Researcher: The target is a PepSY domain-containing protein from Hyphomicrobiales.

Target sequence: MRVITSTAILVLSTLPALADRAVTEDERAKLVAAAQAEGCSGGKFEMDEDDQQFEVDDAVCADGKKYDLKFDMQMKLKRKNLD

Starting antibody Fv, with heavy and light chains each numbered sequentially: VH: QVQLVQSGAEVKKPGSSVKVSCKASGGTSDLYYIGWVRQAPGQGLEWVGSVFYFTERKNYARKFQGRVTITADKSSNIAYMELTSLRFEDTAVYYCARTQLHYDSKTDGVRYYGMQVWGQGTTVTVSS VL: QSALTQPPSASGSPGQSVTISCTGTYNDIGGYNYVSWYQQHAGKVPKLMIFEVSKRPSGVPDRFSGSKSGNTASLTVSGLQAEDEADYYCSSGTGNPGSYVFGGGTKLTVL

This is the structural model for those sequences.
């Protein structure tokens, strides 16, 4: 008769917080179009997995100033903040 | 390929409203504008406004701000133009037209083709 | 707002070239490359002939060409044919994407 003693180590893994990811090429095409409809161009495009939103950092808009833009998953503008 | 079919002719009284529909069929992209352009009898083309179908962002000619509402229904592929407080000078043929967008990965920008596809036009007559 | 300025008429004989001008401002033609040209025969819907200043859609003959210099765009129709008799409209974007302005139109007559 075998007695198997298993020490179950409860590994409490701290899942890393969801990091921003690069946008896909399809997402980028749509975001560039959405940002340009707001009069903005350029910037760095990311997907924020935690907030489920798209981010465009350092976009240059019609007044010549830099803005951070946030779009929802339907690509509608949520926020436009001065950088 | 892409076709735009508009609602039928309308006869309206001054002070009333008209809502013209524009149904898109064909095509696979939702990166386009539906623009509204009118032409009064014997006159030139006049831009009324547009909607970016993808984001539903609207743009209106200053002349029509306050009287025009342009909308798009993504689920049915129908755009609408509603013009209120109609006047005799609003008598015109109202066209919808599609402007296709192309994302260019080299420039990371969007290029605008002109209004490539036009609806057949909707005659709106404002008469007492 | 401001319309683009076109001559009200232009004419030429078969086989000749005609150039139609379209003058705007820095806020439209001068500042952006969103110039388009439309042909409209009587009783018909407009047809796109030129976009992005100088590009032709598929099916438009290469005798139609476009250019711009400063605030003025030009449509040149070479090798004029009777079927080219129509109204011609320029349009331009204004820097606000999806917003456009049209010229007043030019009636081209082929003599």
């Amino acid at each position: 008769m075998r007695v198997i003693t298993s020490t179950a180590i409860l590994v409490l893994s701290t899942l890393p917080a969801l990091a921003d990811r690069a946008v896909t090429e399809d997402e980028r095409a749509k975001l560039v179009a959405a940002a340009q409809a707001e009069g903005c161009s350029g910037g760095k495009f990311e997907m924020d997995e935690d907030d489920q939103q798209f981010e465009v950092d350092d976009a240059v808009c019609a007044d010549g100033k830099k803005y951070d833009l946030k779009f929802d998953m339907q690509m509608k503008l949520k926020r436009k903040n001065l950088d | 390929q892409v076709q735009l079919v508009q609602s039928g002719a309308e006869v309206k009284k001054p002070g009333s409203s008209v809502k013209v529909s524009c149904k898109a069929s064909g095509g696979t992209s939702d990166l386009y504008y539906i623009g509204w352009v009118r032409q009064a009898p014997g006159q030139g083309l006049e831009w009324v406004g547009s909607v970016f179908y993808f984001t539903e962002r609207k743009n209106y000619a200053r002349k029509f701000q306050g009287r025009v509402t342009i909308t798009a229904d993504k689920s049915s592929n129908i755009a609408y133009m509603e013009l209120t407080s109609l006047r005799f000078e609003d008598t015109a043929v109202y066209y919808c037209a599609r402007t296709q967008l192309h994302y260019d990965s080299k420039t990371d920008g969007v290029r605008y083709y002109g209004m490539q596809v036009w609806g057949q036009g909707t005659t709106v007559t404002v008469s007492s | 707002q401001s319309a683009l300025t076109q001559p009200p008429s232009a004419s030429g004989s078969p086989g000749q070239s005609v150039t139609i001008s379209c003058t705007g401002t820095y806020n439209d033609i001068g500042g952006y490359n969103y110039v388009s040209w439309y042909q409209q025969h009587a009783g018909k819907v407009p047809k796109l002939m030129i976009f992005e200043v100088s590009k032709r859609p598929s099916g438009v003959p290469d005798r139609f060409s476009g250019s711009k210099s400063g605030n003025t765009a030009s449509l040149t129709v070479s090798g004029l044919q009777a079927e080219d008799e129509a109204d011609y409209y320029c349009s331009s974007g204004t820097g606000n994407p999806g917003s456009y302005v049209f010229g007043g139109g030019t009636k081209l007559t082929v003599l």

Modeller: All structures and binding effects here are computed predictions, not experimental findings.

Researcher: Is the heavy F54→L mutant a poorer binder than the starting design?

Modeller: No, it is predicted to bind far better and becomes the template. Both side chains, in CDR-H2, lie against target K30 and M75. Leucine may fit between these long, flexible residues more easily than a rigid ring.

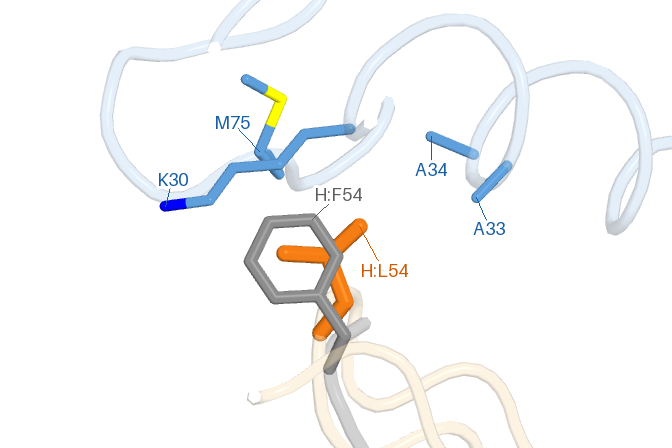
Heavy F54→L near target K30 and M75, with the old side chain gray, the new one orange and target residues blue. In every panel, a dashed line is a polar contact in that particular model; the text follows the consensus of the predictions, so the two can differ.

Researcher: Is heavy L101→Y/G109→L likely to strengthen binding?

Modeller: No, it probably weakens it greatly. In CDR-H3, position 101 loses its slight contact with target A33, while 109 still only grazes target V32 and Q36. The added bulk may disturb the loop, but neither mutation is isolated.

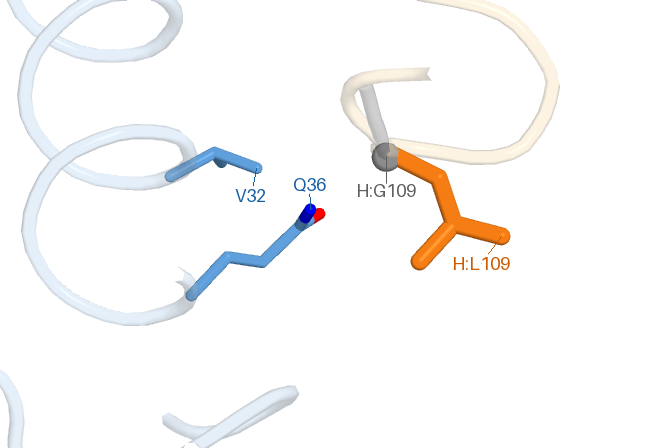
Heavy G109→L with target V32 and Q36.

Researcher: Explain what heavy L31→W/F52→I/G109→T does to binding.

Modeller: It severely impairs predicted binding, leaving no reliable pose. In the template, heavy L31 meets target K30, F52 covers target A33 and A37, and G109 is peripheral. Alanines leave a flat helix face, which may suit a ring better than branched isoleucine.

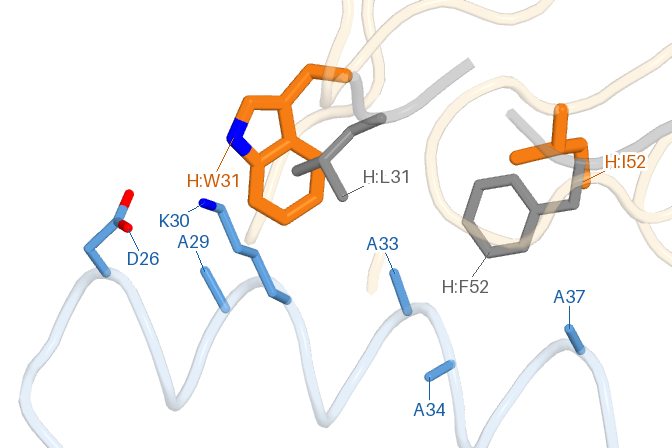
Heavy L31→W/F52→I with target K30, A33 and A37.

Researcher: Does light G31→R make a poorer binder?

Modeller: No, an equivalent one in the predictions, so the template stays. Neither residue at this CDR-L1 position makes lasting target contact.

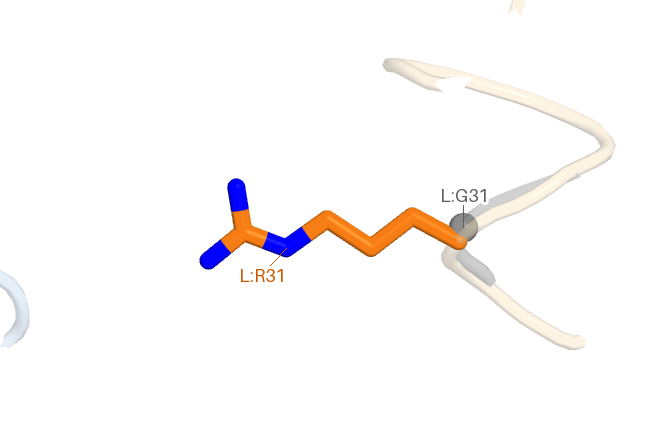
Light G31→R, with no target residue close enough to draw.

Researcher: Should heavy L54→S/E56→D/L101→Y strengthen binding?

Modeller: No, it is expected to be much weaker, and its placement is uncertain. Serine offers target K30 and M75 little nonpolar surface, and aspartate may be too short for heavy E56's salt bridge with target K76. Y101 could also contribute.

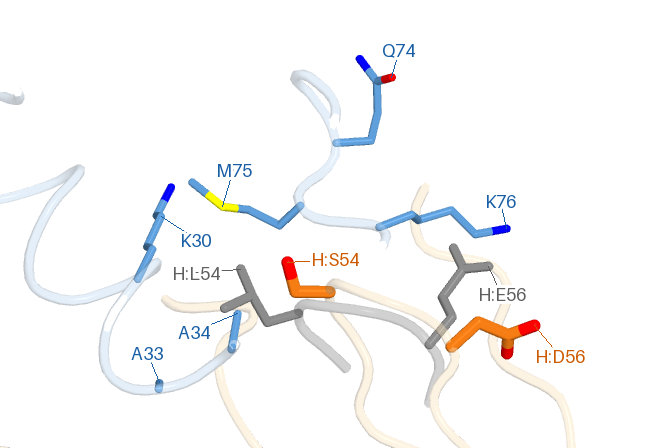
Heavy L54→S/E56→D laid onto the earlier design's pose, near target K30, M75 and K76.

Researcher: What does heavy S105→R do?

Modeller: It leaves predicted binding about unchanged and is not kept. Serine brushes target E25, and arginine forms a salt bridge with it. An exposed ion pair may barely repay the cost of displacing water.

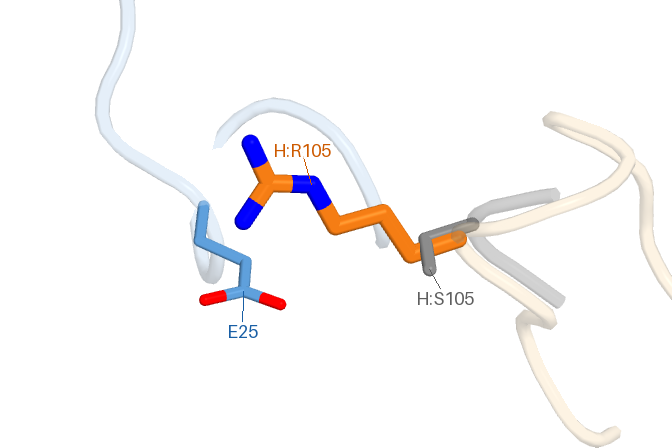
Heavy S105→R with target E25.

Researcher: Is heavy L54→F/Y103→F with light G93→S a poorer binder?

Modeller: Yes, far poorer in the model, with no dependable pose. Heavy Y103, which rests on target A29 and V32, loses its hydroxyl, and light G93 has no stable contact to lose. Restoring the less favorable heavy F54 plausibly explains part of the drop.

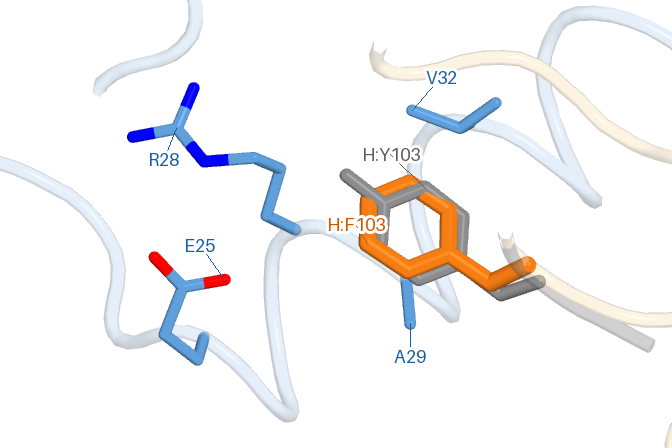
Heavy Y103→F with target R28, A29 and V32.

Researcher: Is heavy F52→I/E56→D likely to tighten binding?

Modeller: No, it probably loosens it greatly, and no trustworthy complex emerges. It removes the ring over target A33 and A37 and shortens the acid paired with target K76. Either could be responsible.

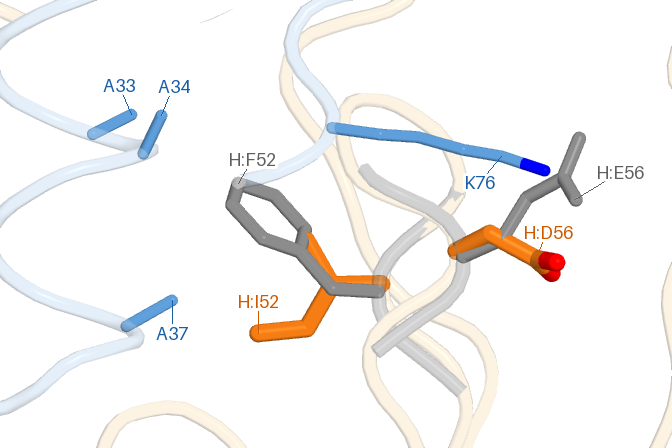
Heavy F52→I/E56→D with target A33, A37 and K76.

Researcher: Explain the effect of heavy D30→P/Y103→G with light P97→L.

Modeller: Predicted binding falls sharply, and the pose is unresolved. In the template, heavy D30 skims target K30, heavy Y103 covers target A29 and V32, and light P97 meets target A37. Besides losing a ring, three loops may change shape as proline and glycine come or go.

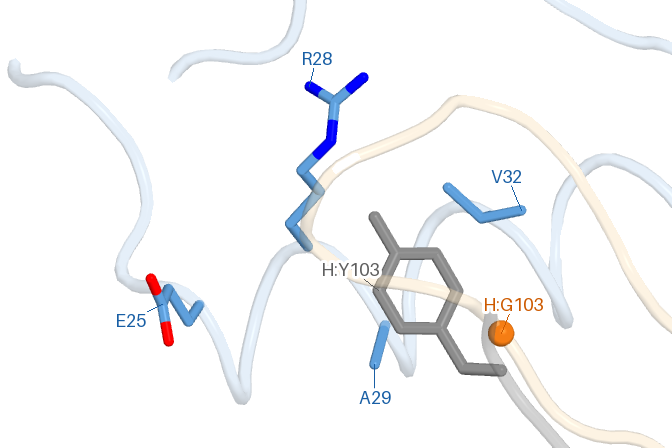
Heavy Y103→G with target R28, A29 and V32.

Researcher: Is the heavy T55→S/V110→F mutant a poorer binder?

Modeller: No, it is predicted to be better and becomes the template. Heavy F110 keeps valine's contacts with target V32 and A33 and the backbone hydrogen bond to Q36. It also reaches target A29, while heavy Y103 leaves A29 and V32. Heavy S55 touches target A34 and M75 more lightly than threonine. The ring's wider coverage may help, though the mutations come together.

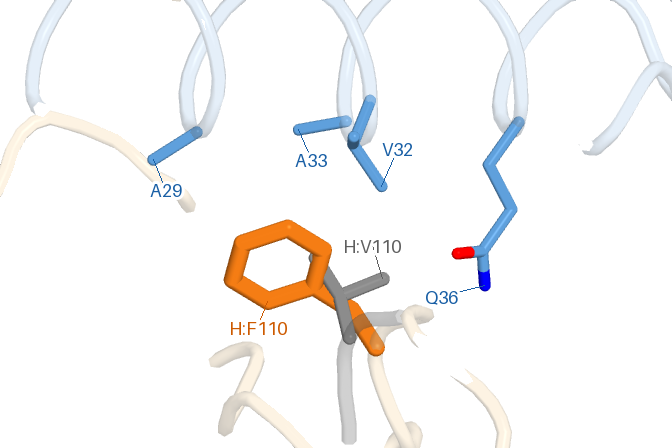
Heavy V110→F with target A29, V32, A33 and Q36.

Researcher: Is heavy L31→F/G109→I with light G95→Y likely to strengthen binding?

Modeller: Yes, likely, and all three are carried forward. Heavy L31, in CDR-H1, only grazes target A33 in this template, whereas F31 lies across A29, K30 and A33. Heavy I109 stays marginal, and light Y95 makes no steady contact. That suggests F31 matters most, without proving it.

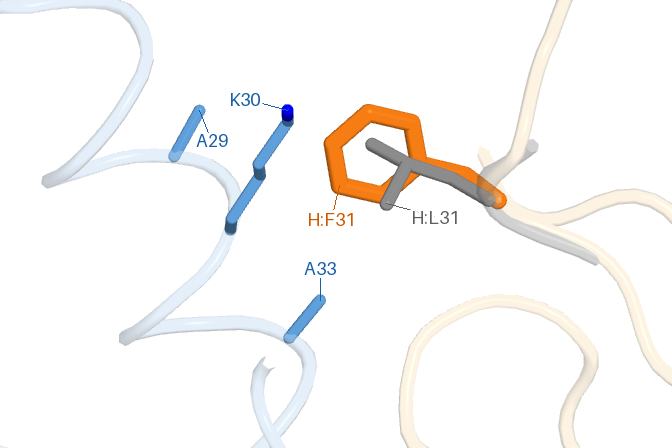
Heavy L31→F with target A29, K30 and A33.

Researcher: What does heavy D108→E/F110→I do to binding?

Modeller: It greatly impairs it in the model. Heavy E108 keeps the salt bridge to target R28, but I110 loses target A29 and the hydrogen bond to Q36. Heavy F31 also loses target K30, and light P97 loses target A37. New contacts from heavy Y103 and light Y95 apparently cannot compensate.

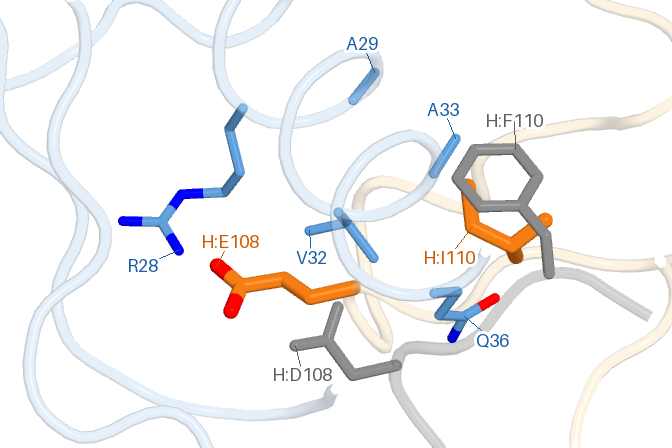
Heavy D108→E/F110→I with target R28, A29, V32, A33 and Q36.

Researcher: Is heavy K58→T a poorer binder?

Modeller: No, it is computed to be equivalent, and the template stands. Although next to heavy R57, which pairs with target E38, neither residue engages the target consistently.

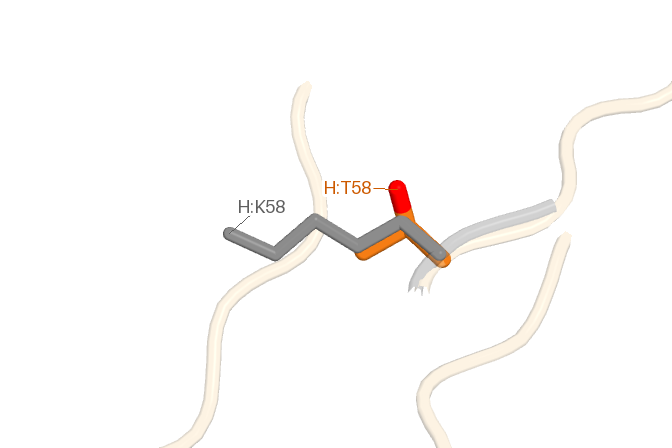
Heavy K58→T, with no target residue near enough to show.

Researcher: Would heavy F110→V strengthen binding?

Modeller: No, it probably weakens it greatly. Valine keeps target V32, A33 and the hydrogen bond to Q36, but gives up A29. Heavy Y103 returns to that patch, yet heavy F31 and light P97 again lose target K30 and A37. This single mutation isolates the ring's value, and suggests it helps seat the other loops.

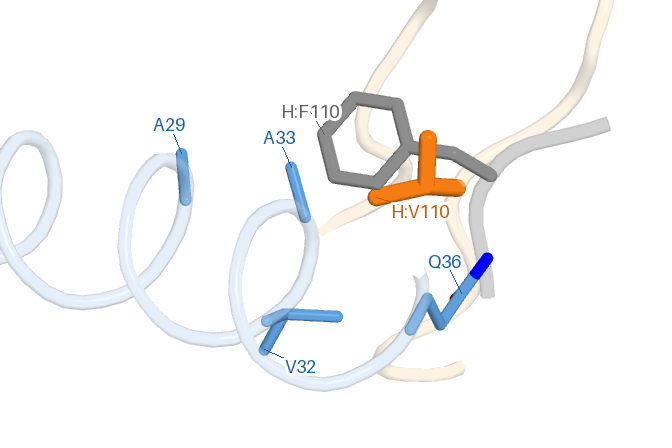
Heavy F110→V with target A29, V32, A33 and Q36.

Researcher: Explain what heavy S55→G does.

Modeller: It severely impairs predicted binding, and the antibody has no convincing placement. Serine's faint contacts with target A34, M75 and K76 hardly explain that. Glycine may loosen the loop that presents heavy L54 and E56.

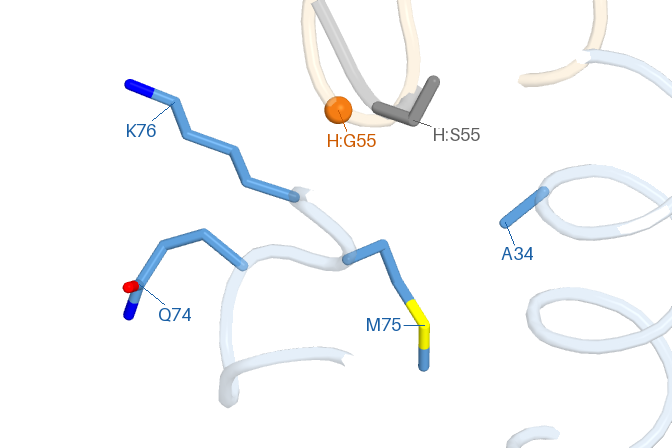
Heavy S55→G with target A34, M75 and K76.

Researcher: Is heavy F31→W a poorer binder?

Modeller: Yes, far poorer by prediction. Both rings contact target A29, K30 and A33, so the contacts do not explain it. The larger indole may fit this shallow surface awkwardly.

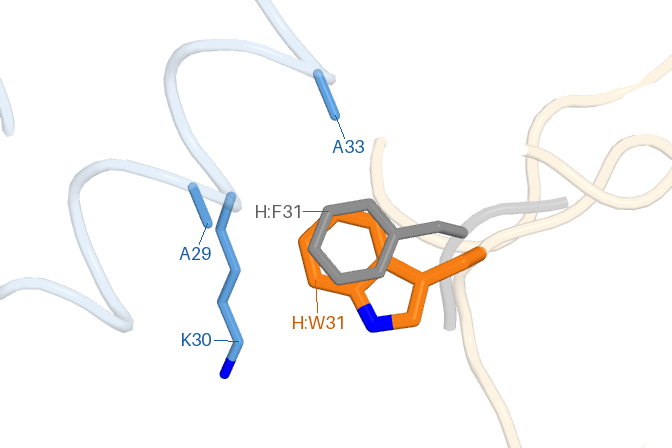
Heavy F31→W with target A29, K30 and A33.

Researcher: Is heavy Y113→D likely to strengthen binding?

Modeller: Yes, likely, and it becomes the template. Neither residue holds a contact with the target, so any benefit is presumably indirect, perhaps through the shape of CDR-H3.

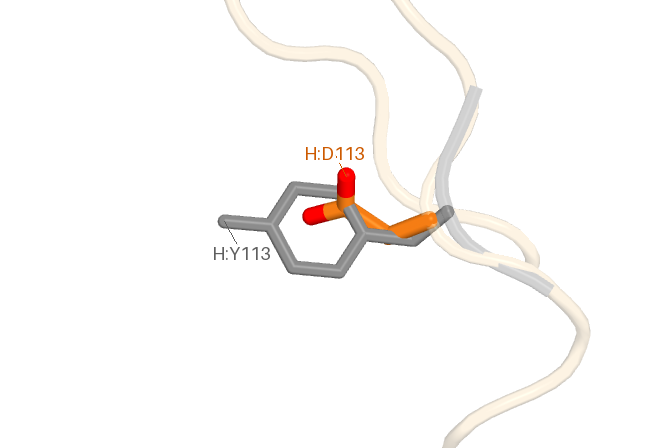
Heavy Y113→D, with no target residue within drawing range.

Researcher: What is the effect of heavy L54→D/D108→K?

Modeller: Predicted binding is much worse, with no credible pose. Aspartate puts a charge where leucine meets target K30 and M75, and lysine replaces the acid paired with target R28, probably causing repulsion. Their shares cannot be separated.

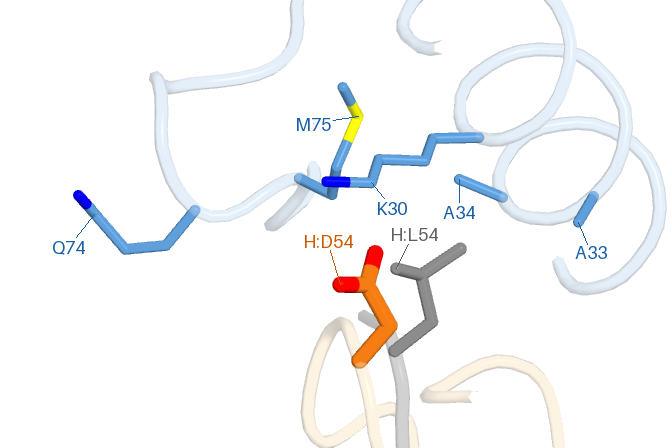
Heavy L54→D laid onto the earlier design's pose, near target K30 and M75.

Researcher: Which design is best overall?

Modeller: The template carrying heavy L31→F/F54→L/T55→S/G109→I/V110→F/Y113→D and light G95→Y. It is predicted to bind far better than the start, with a confidently modelled interface.

Final sequence: VH: QVQLVQSGAEVKKPGSSVKVSCKASGGTSDFYYIGWVRQAPGQGLEWVGSVFYLSERKNYARKFQGRVTITADKSSNIAYMELTSLRFEDTAVYYCARTQLHYDSKTDIFRYDGMQVWGQGTTVTVSS VL: QSALTQPPSASGSPGQSVTISCTGTYNDIGGYNYVSWYQQHAGKVPKLMIFEVSKRPSGVPDRFSGSKSGNTASLTVSGLQAEDEADYYCSSGTYNPGSYVFGGGTKLTVL

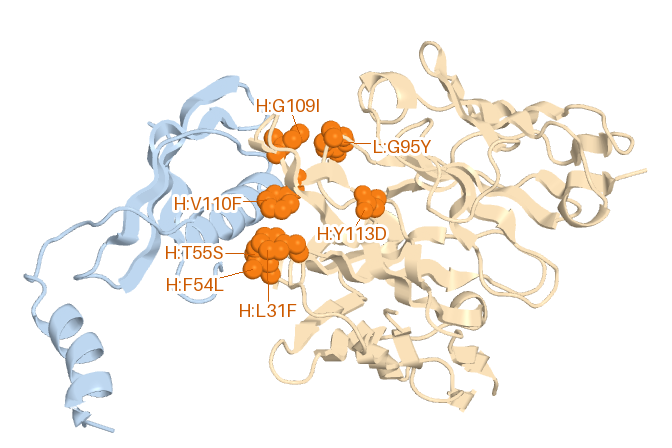
The final complex, with the target pale blue, the binder pale orange and side chains that differ from the start as orange spheres.

Researcher: What does this target want from a binder?

Modeller: The predictions favor nonpolar cover for the helix face formed by target A29, V32, A33 and A37. Phenylalanines at heavy 31, 52 and 110 supply it, helped by light P97, while heavy L54 bridges target K30 and loop residue M75. Single mutations support L54 over phenylalanine, F31 over tryptophan and F110 over valine.

Around that core, the models favor complementary charges: heavy D108 with target R28, heavy E56 with target K76, and heavy R57 with target E38, though none is tested alone. Hydrogen bonds join heavy F110's backbone to target Q36, and heavy framework K74 to the backbone of target Q74. Away from the target, aspartate is preferred to tyrosine at heavy 113.

In the heavy chain, the predictions argue against tryptophan at 31, glycine at 55 and smaller aliphatic residues at 110. Less certainly, since they appear only in combinations, they disfavor polar residues at 54, isoleucine at 52, a shorter acid at 56, tyrosine at 101 and a positive charge at 108.